Student: The target is bacterial ribosomal protein bL21: MKATIKTQGQQFTVSEGDILTVNRYPNTEAGATVEISEVLATGEGENFRVGTPTLAGAIVSAKILENKRGEKVIVFKKRKRKGMERKRGHRQELSVIKIESIKV

The starting antibody Fv is: VH: EVQLVQSGAEVKKPGASVKVSCKASGYTFTEPIDHWVRQAPGQGLEWIGGIVLTLGLIFYRRKFQGRVTMTADTSTSTVYMELSSLRSEDTAVYYCARSEAGGQYYAYWGQGTLVTVSS VL: DVQVTQSPSSLSASVGDRVTITCRSSESITDSNGKNYLSWYLHKPGKAPQLLIYEASNLQSGVPDRFSGSGSGTDFTLTISSLQPEDFATYYCQQTLYTKGTFGQGTKVEIK

A model of the two together, with the target as the first chain:
Amino acid sequence: MKATIKTQGQQFTVSEGDILTVNRYPNTEAGATVEISEVLATGEGENFRVGTPTLAGAIVSAKILENKRGEKVIVFKKRKRKGMERKRGHRQELSVIKIESIKV
Amino acid sequence: EVQLVQSGAEVKKPGASVKVSCKASGYTFTEPIDHWVRQAPGQGLEWIGGIVLTLGLIFYRRKFQGRVTMTADTSTSTVYMELSSLRSEDTAVYYCARSEAGGQYYAYWGQGTLVTVSS
Amino acid sequence: DVQVTQSPSSLSASVGDRVTITCRSSESITDSNGKNYLSWYLHKPGKAPQLLIYEASNLQSGVPDRFSGSGSGTDFTLTISSLQPEDFATYYCQQTLYTKGTFGQGTKVEIK
């Protein structure tokens, strides 16, 4: 069983047990469960269902394994302000999640 | 109004491949599902497969798995179906069809492409 | 694997007759919101299939109102209230609960 989901502005095609890194779920901690109701398609082989745009009643449950920041990147904004130079570190906020169940 | 225009008839020998095109006009591919359906002489309608461009998903009927390939070129609003290892029983009229989101019903159909497989 | 079976396989009728065609699916094709994943098509030799009815009972734009559809679950019916000369064709039901749309075997409607 696979599901195509949309969560945190991103689209994934997942199976139960998959581990993926997504944009951070706000106000969550490791061990929390999130329920993803934006299920766009489910199935395997020729037995797919596609939603309009979502499949009513379909839910994908995931467990947050950790919330973390991505690799540090340097954002340099010299040309935006004359006479001001700033070196900034930026890290994307991320959640590592495990797909626990796909319920249709 | 939406029109689906298919490539012309083809005559092929057993073992060859055929690639049928289906060009949509009147709008761009943004949300629909594009299907391929065939009708062999004296037979009913048979679904072959479909492509959901917005999701990047492609589905094939199991009986055609390994012989059919569906592709799309969004810049030309064209969907392709290629069927390989042709047999005489693949002689049929091949239709492209378009369903709205969810794949619930095929509102638009191409004119059909006759593919004849004979030795 | 959803199978759909039409009845009858063929029929003969006169202009003006009421015609009823049934479609039975091997499992329910009605979702939890009550939506029916069943469509009806008309098909004439040398022409593309034409959608008549979608979601079991909704008349497609441009289709005459002598066509109607009903049913839910596993049992569906297409009715032509007063058959016209242009209605002699083969009719197909189709389930689309799954994206692989399954067509019935067809019902040929012939002039008596």
């Amino acid at each position: 069983m696979k599901a195509t989901i949309k969560t945190q502005g991103q689209q994934f095609t997942v199976s139960e047990g998959d581990i993926l890194t997504v944009n951070r779920y706000p106000n969550t901690e490791a061990g929390a469960t999130v329920e993803i109701s934006e299920v766009l398609a489910t199935g395997e082989g020729e037995n797919f269902r596609v939603g309009t745009p979502t499949l009513a009643g379909a839910i994908v449950s995931a467990k947050i394994l950790e919330n973390k920041r991505g690799e540090k990147v340097i954002v340099f904004k010299k040309r935006k302000r004359k006479g001001m130079e700033r070196k900034r570190g930026h890290r994307q906020e991320l959640s590592v999640i495990k797909i626990e169940s796909i319920k249709v | 109004e939406v029109q689906l225009v298919q490539s012309g008839a083809e005559v092929k020998k057993p073992g060859a491949s055929v690639k049928v095109s289906c060009k949509a006009s009147g709008y761009t591919f943004t949300e629909p599902i594009d299907h391929w359906v065939r009708q062999a002489p004296g037979q009913g309608l048979e679904w072959i497969g479909g492509i959901v461009l917005t999701l990047g998903l492609i589905f094939y009927r199991r009986k055609f798995q390994g012989r059919v390939t569906m592709t799309a070129d969004t810049s030309t609003s064209t969907v392709y179906m290629e069927l390989s290892s042709l047999r005489s029983e693949d002689t049929a009229v091949y239709y492209c069809a378009r369903s709205e989101a969810g794949g619930q019903y095929y509102a638009y159909w191409g004119q059909g492409t006759l593919v004849t497989v004979s030795s | 694997d959803v199978q759909v079976t039409q009845s009858p396989s063929s029929l003969s009728a006169s202009v003006g007759d009421r015609v009823t065609i049934t479609c039975r699916s091997s499992e329910s094709i009605t979702d939890s919101n009550g939506k029916n994943y069943l469509s009806w098509y008309l098909h004439k030799p040398g022409k593309a299939p034409q959608l008549l009815i979608y979601e079991a009972s909704n008349l497609q734009s441009g289709v005459p109102d002598r066509f109607s559809g009903s049913g839910s679950g596993t049992d569906f019916t297409l009715t032509i209230s007063s058959l016209q000369p242009e209605d002699f064709a083969t009719y197909y039901c189709q389930q689309t609960l799954y994206t692989k749309g399954t067509f019935g075997q067809g019902t040929k409607v012939e002039i008596k």

Where do they meet?

Tutor: All structures and binding outcomes here are computed, not measured. Numbering runs sequentially along each chain; HC and LC mark the antibody's heavy and light chains, and unprefixed residues are the target's.

The site centers on the target strand from N47 to V50. In CDR-L3, LC T99 pairs backbones with F48, and LC Y98 lies against N47 and R49. HC F59 covers F48 and V50, HC L55 reaches Q11 and L40, and LC K100 and HC R62 form salt bridges with the loop residue E46.

Student: Could LC L97→Q with LC T99→V boost binding?

Tutor: Yes, it likely does, and this becomes the parent sequence. LC Q97 rests against R49, which leucine only grazes. LC V99 keeps the backbone hydrogen bond with F48 and adds contact with V50, a plausible benefit of trading a hydroxyl for a methyl. Either mutation could be responsible.

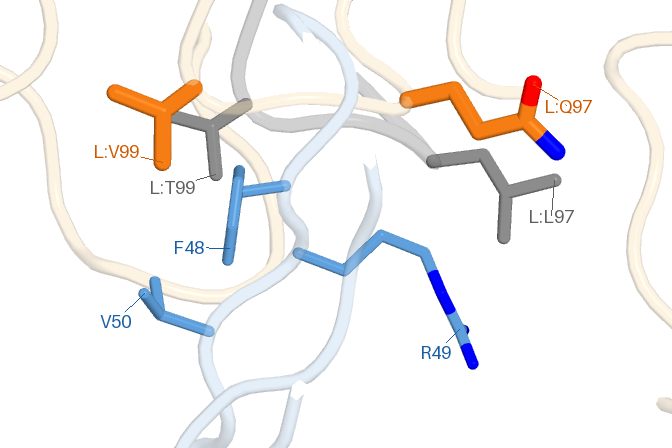
LC T99→V and L97→Q beside target F48, R49 and V50, with old side chains gray, new ones orange and target residues blue. The close-ups each come from a single predicted structure, whose polar contacts are dashed; the text goes by what most predictions agree on, which may be fewer bonds.

Student: Do HC D34→S and LC Q97→Y weaken or strengthen binding?

Tutor: Neither; predicted binding is steady, so the parent sequence stays. LC Y97 adds a hydrogen bond from its backbone to R49, and HC Q104 gains one to V50's backbone, without net benefit. HC 34 makes no lasting contact either way.

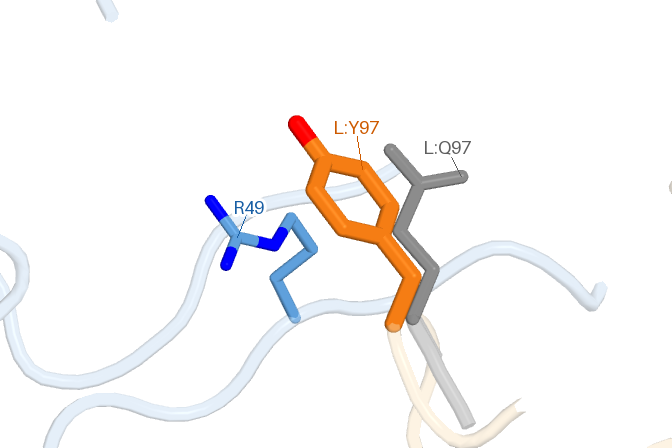
LC Q97→Y beside target R49.

Student: Does HC Q104→L with LC Q97→H, Y98→R and V99→Y improve complementarity?

Tutor: No, predicted binding worsens sharply, and no reliable pose emerges. LC R98 might repel R49, and LC Y99 might crowd the strand, but both are guesses.

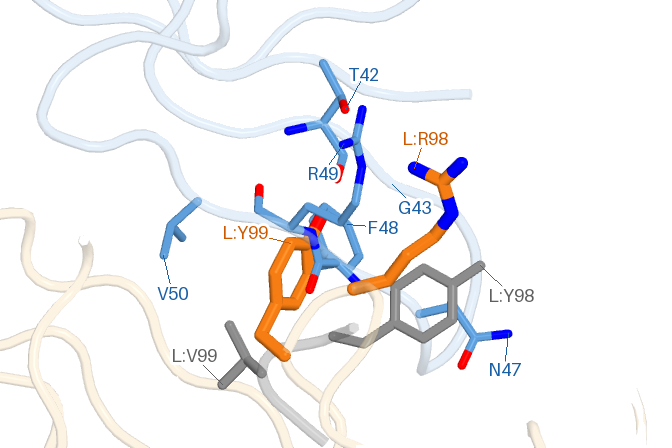
LC V99→Y and Y98→R laid onto the parent's pose, with target T42, G43 and N47 through V50.

Student: Is binding preserved with HC E31→Y and G102→T plus LC Y98→F and K100→Q?

Tutor: Yes, essentially preserved in the prediction, and the parent sequence stays. LC F98 still covers N47, F48 and R49, suggesting the hydroxyl is dispensable. LC Q100 loses the E46 salt bridge, perhaps offset by both new HC side chains settling against T52.

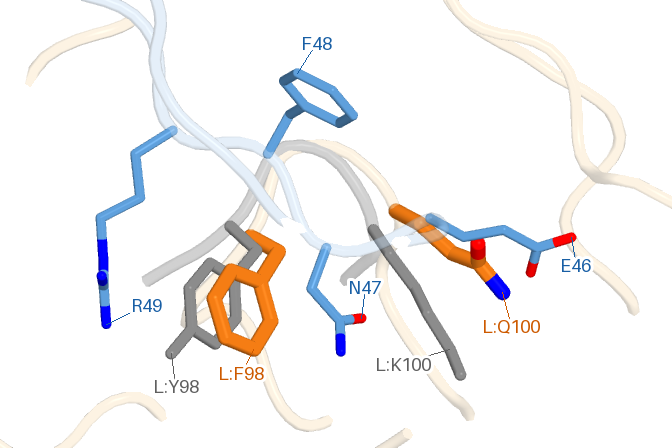
LC Y98→F and K100→Q beside target E46 through R49.

Student: Would the HC V52→T, L55→I variant outcompete the parent sequence?

Tutor: Plausibly not; they are predicted to be evenly matched, so nothing carries forward. HC T52 sits closer against the target's V50, while HC I55 keeps the hydrophobic contact with L40 but loses the backbone hydrogen bond to Q11.

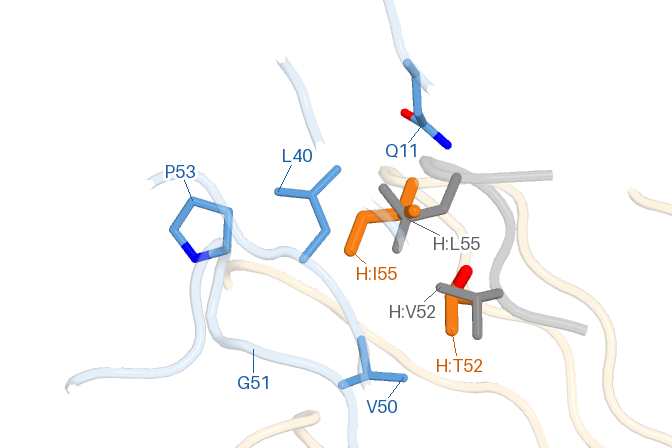
HC L55→I and V52→T beside target Q11, L40 and V50.

Student: Could HC E31→Q with LC V99→Y boost affinity?

Tutor: No, it is expected to reduce it. HC Q31 gains a hydrogen bond to G51's backbone, and LC Y99 spreads over F48, R49 and V50. However, backbone bonds from LC 99 to F48 and HC R62 to E46 disappear. The bulky ring may pry the chains apart.

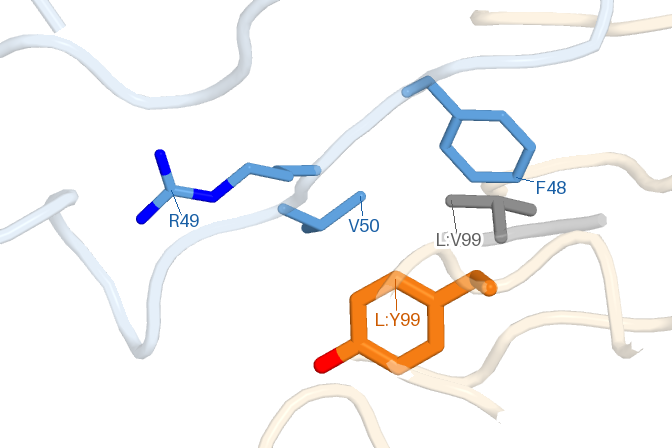
LC V99→Y beside target F48, R49 and V50.

Student: Do HC P32→G and LC K100→P weaken or strengthen binding?

Tutor: They greatly weaken predicted binding, leaving no trustworthy pose. HC P32 has no stable contact to lose, whereas LC K100 pairs with E46. Proline removes that charge and may distort the neighboring backbone.

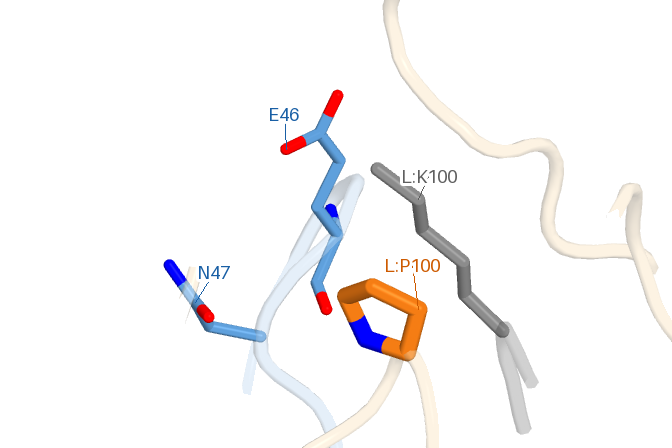
LC K100→P beside target E46 and N47.

Student: Does LC K100→P improve complementarity when paired with HC Q104→H?

Tutor: No, modelled binding is again far worse, with no dependable pose. HC Q104 only brushes V50 in the parent sequence, so suspicion falls on the shared proline.

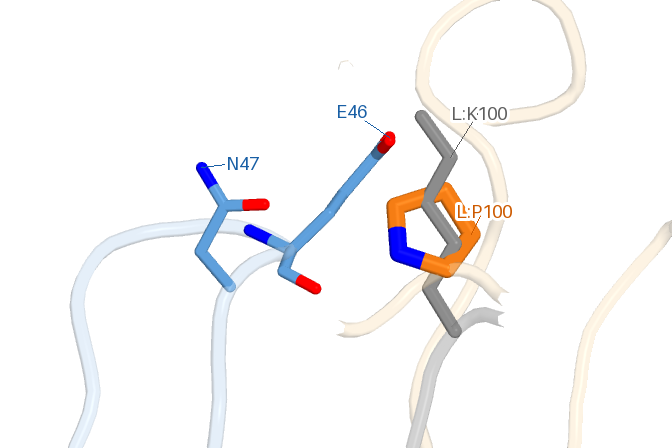
LC K100→P with target E46 and N47.

Student: Is binding preserved with HC E31→Y and LC Y98→S?

Tutor: No, it is predicted to fall steeply. LC S98 keeps contact with N47 but loses F48 and R49. HC Y31 touches P53 and is tolerated in an earlier trial, so the missing LC ring is the likelier cause.

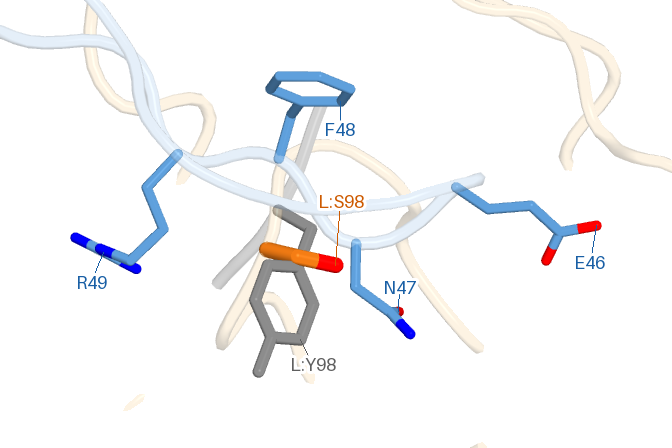
LC Y98→S beside target E46 through R49.

Student: Would a variant with HC P32→G, L57→M and E100→A plus LC Q97→Y outcompete the parent sequence?

Tutor: Yes, it is predicted to, and it becomes the new parent sequence. HC 57 shifts from T4 to F48, whose aromatic ring suits flexible methionine. LC Y97 adds hydrogen bonds to R49, and HC Q104 bonds to V50's backbone. HC 32 and 100 make no steady contact. Since LC Y97 also appears in a level trial, the gain may need its companions.

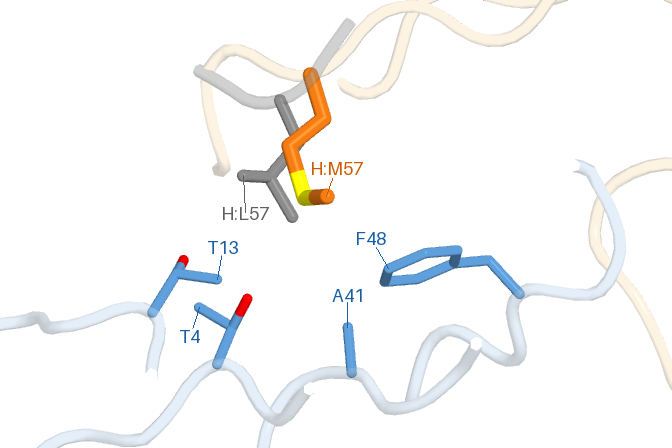
HC L57→M among target T4, T13, A41 and F48.

Student: Could HC G102→L with LC N33→T, Y97→H and Y98→F boost binding?

Tutor: No, predicted binding drops. LC H97 loses the backbone hydrogen bond to R49, and LC T33 withdraws from A56; either could matter. HC L102 still only skims T52, and LC F98 keeps tyrosine's contacts.

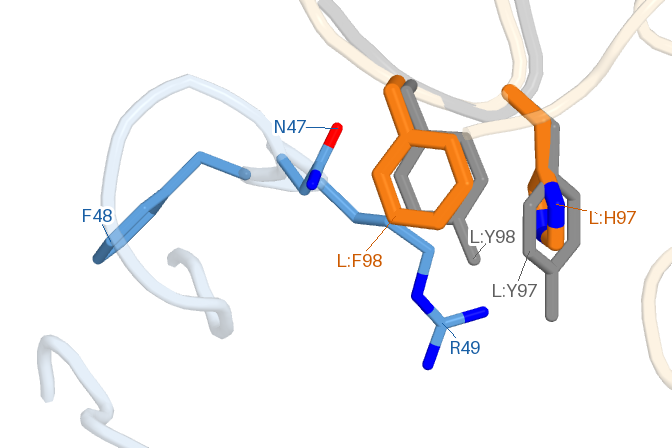
LC Y98→F and Y97→H beside target N47, F48 and R49.

Student: Do HC L55→I, M57→L and G103→S with LC S32→Y weaken or strengthen binding?

Tutor: They weaken it in the prediction. HC I55 retains L40, HC S103 adds a backbone bond to T52, and LC 32 trades A56 for G57 and V104. HC L57 gives up F48, which may outweigh the additions.

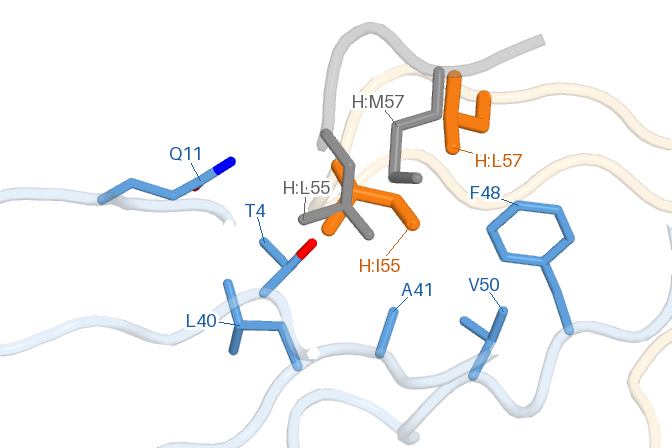
HC L55→I and M57→L among target T4, Q11, L40 and F48.

Student: Does HC S99→N with LC K100→H improve complementarity?

Tutor: Yes, computed binding improves, and both join the parent sequence. LC H100 still lies against E46, whose salt bridging passes from LC K100 and HC R62 to HC R61. HC N99 has no steady target contact but might reshape its loop, where HC G102 gains a backbone bond to T52. The credit cannot be divided.

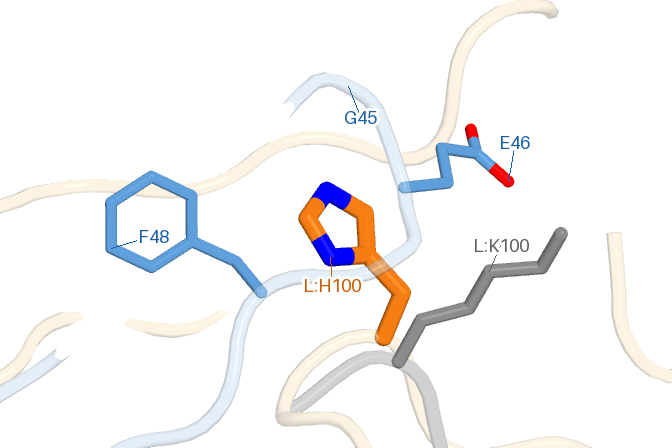
LC K100→H beside target G45, E46 and F48.

Student: Is binding preserved with HC F29→L plus LC S32→A, N33→G and H100→P?

Tutor: No, predicted binding is greatly reduced. LC 100, HC R61 and HC R62 all lose their hold on E46. The other mutated positions have little or no contact to lose, again implicating proline.

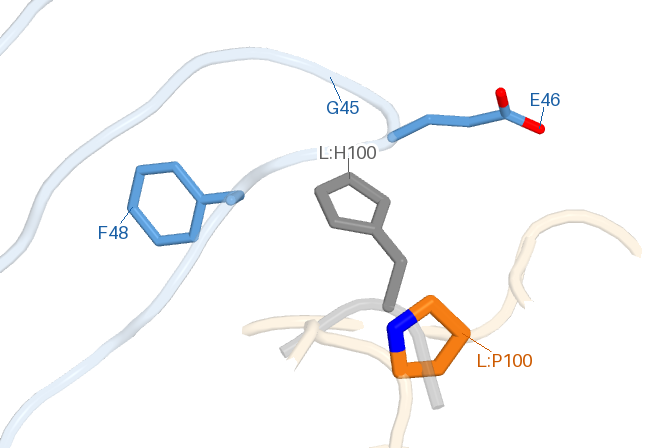
LC H100→P beside target G45, E46 and F48.

Student: Would a variant with HC T54→F and M57→L plus LC Q60→E and Y97→L outcompete the parent sequence?

Tutor: No, it is expected to lose. HC F54 gains P53, but HC L57 leaves F48 and LC L97 drops the backbone bond to R49, echoing earlier losses. LC 60 stays out of the interface.

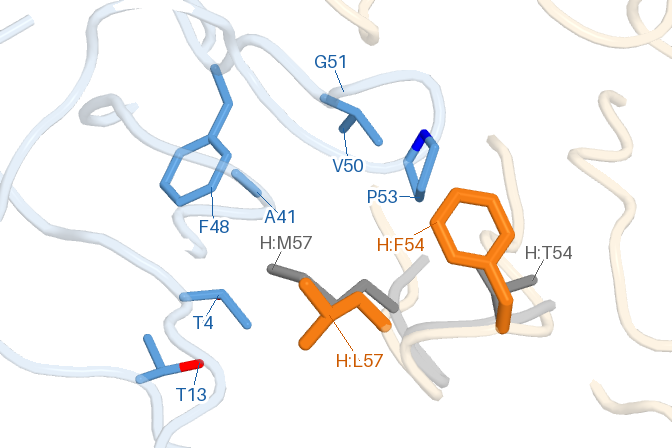
HC M57→L and T54→F among target T4, A41, F48 and P53.

Student: Could HC M57→I, F59→L and Q104→F with LC V99→K boost binding?

Tutor: No, predicted binding falls sharply, and the pose is too uncertain to explain why. HC F104 lacks the amide that bonds to V50, and LC K99 would bring charge against hydrophobic F48 and V50 just as their HC partners change.

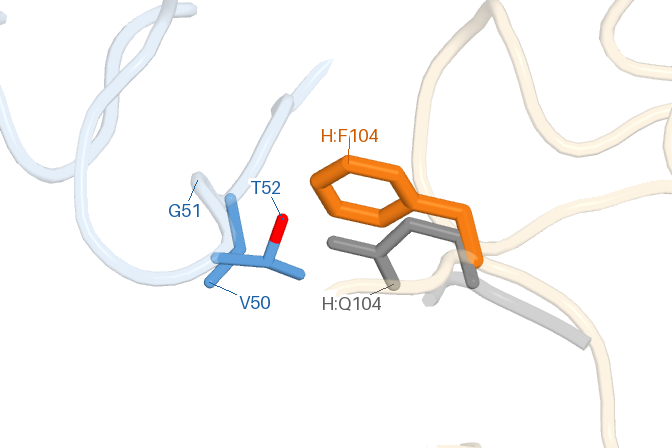
HC Q104→F laid onto the parent's pose, with target V50, G51 and T52.

Student: Which design comes out best?

Tutor: The one carrying HC P32→G, L57→M, S99→N and E100→A with LC L97→Y, T99→V and K100→H. It is predicted to bind far better than the start, with moderate confidence in its interface: VH: EVQLVQSGAEVKKPGASVKVSCKASGYTFTEGIDHWVRQAPGQGLEWIGGIVLTLGMIFYRRKFQGRVTMTADTSTSTVYMELSSLRSEDTAVYYCARNAAGGQYYAYWGQGTLVTVSS VL: DVQVTQSPSSLSASVGDRVTITCRSSESITDSNGKNYLSWYLHKPGKAPQLLIYEASNLQSGVPDRFSGSGSGTDFTLTISSLQPEDFATYYCQQTYYVHGTFGQGTKVEIK

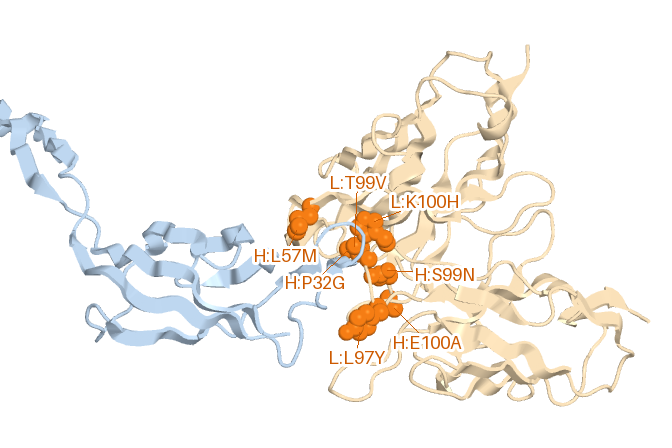
The final complex, with the target pale blue, the binder pale orange and mutated side chains as orange spheres.

Student: What does this target want from a binder?

Tutor: The predictions favor a CDR-L3 lying closely along the target strand: tyrosine at LC 97 against R49, an aromatic ring at LC 98 across N47 to R49, and compact valine at LC 99, pairing backbones with F48. They favor hydrophobic cover from HC M57 and F59 around F48 and V50, with an aliphatic HC 55 on L40. At the polar edges, HC Q104 and G102 hydrogen-bond to V50 and T52, while HC R61, HC R62 and LC H100 surround E46.

They disfavor proline at LC 100, serine at LC 98, and bulky or charged residues at LC 99, though every trial combines mutations, so each preference is an inference. Extra contacts at the rim do not appear to repay losses along the central strand.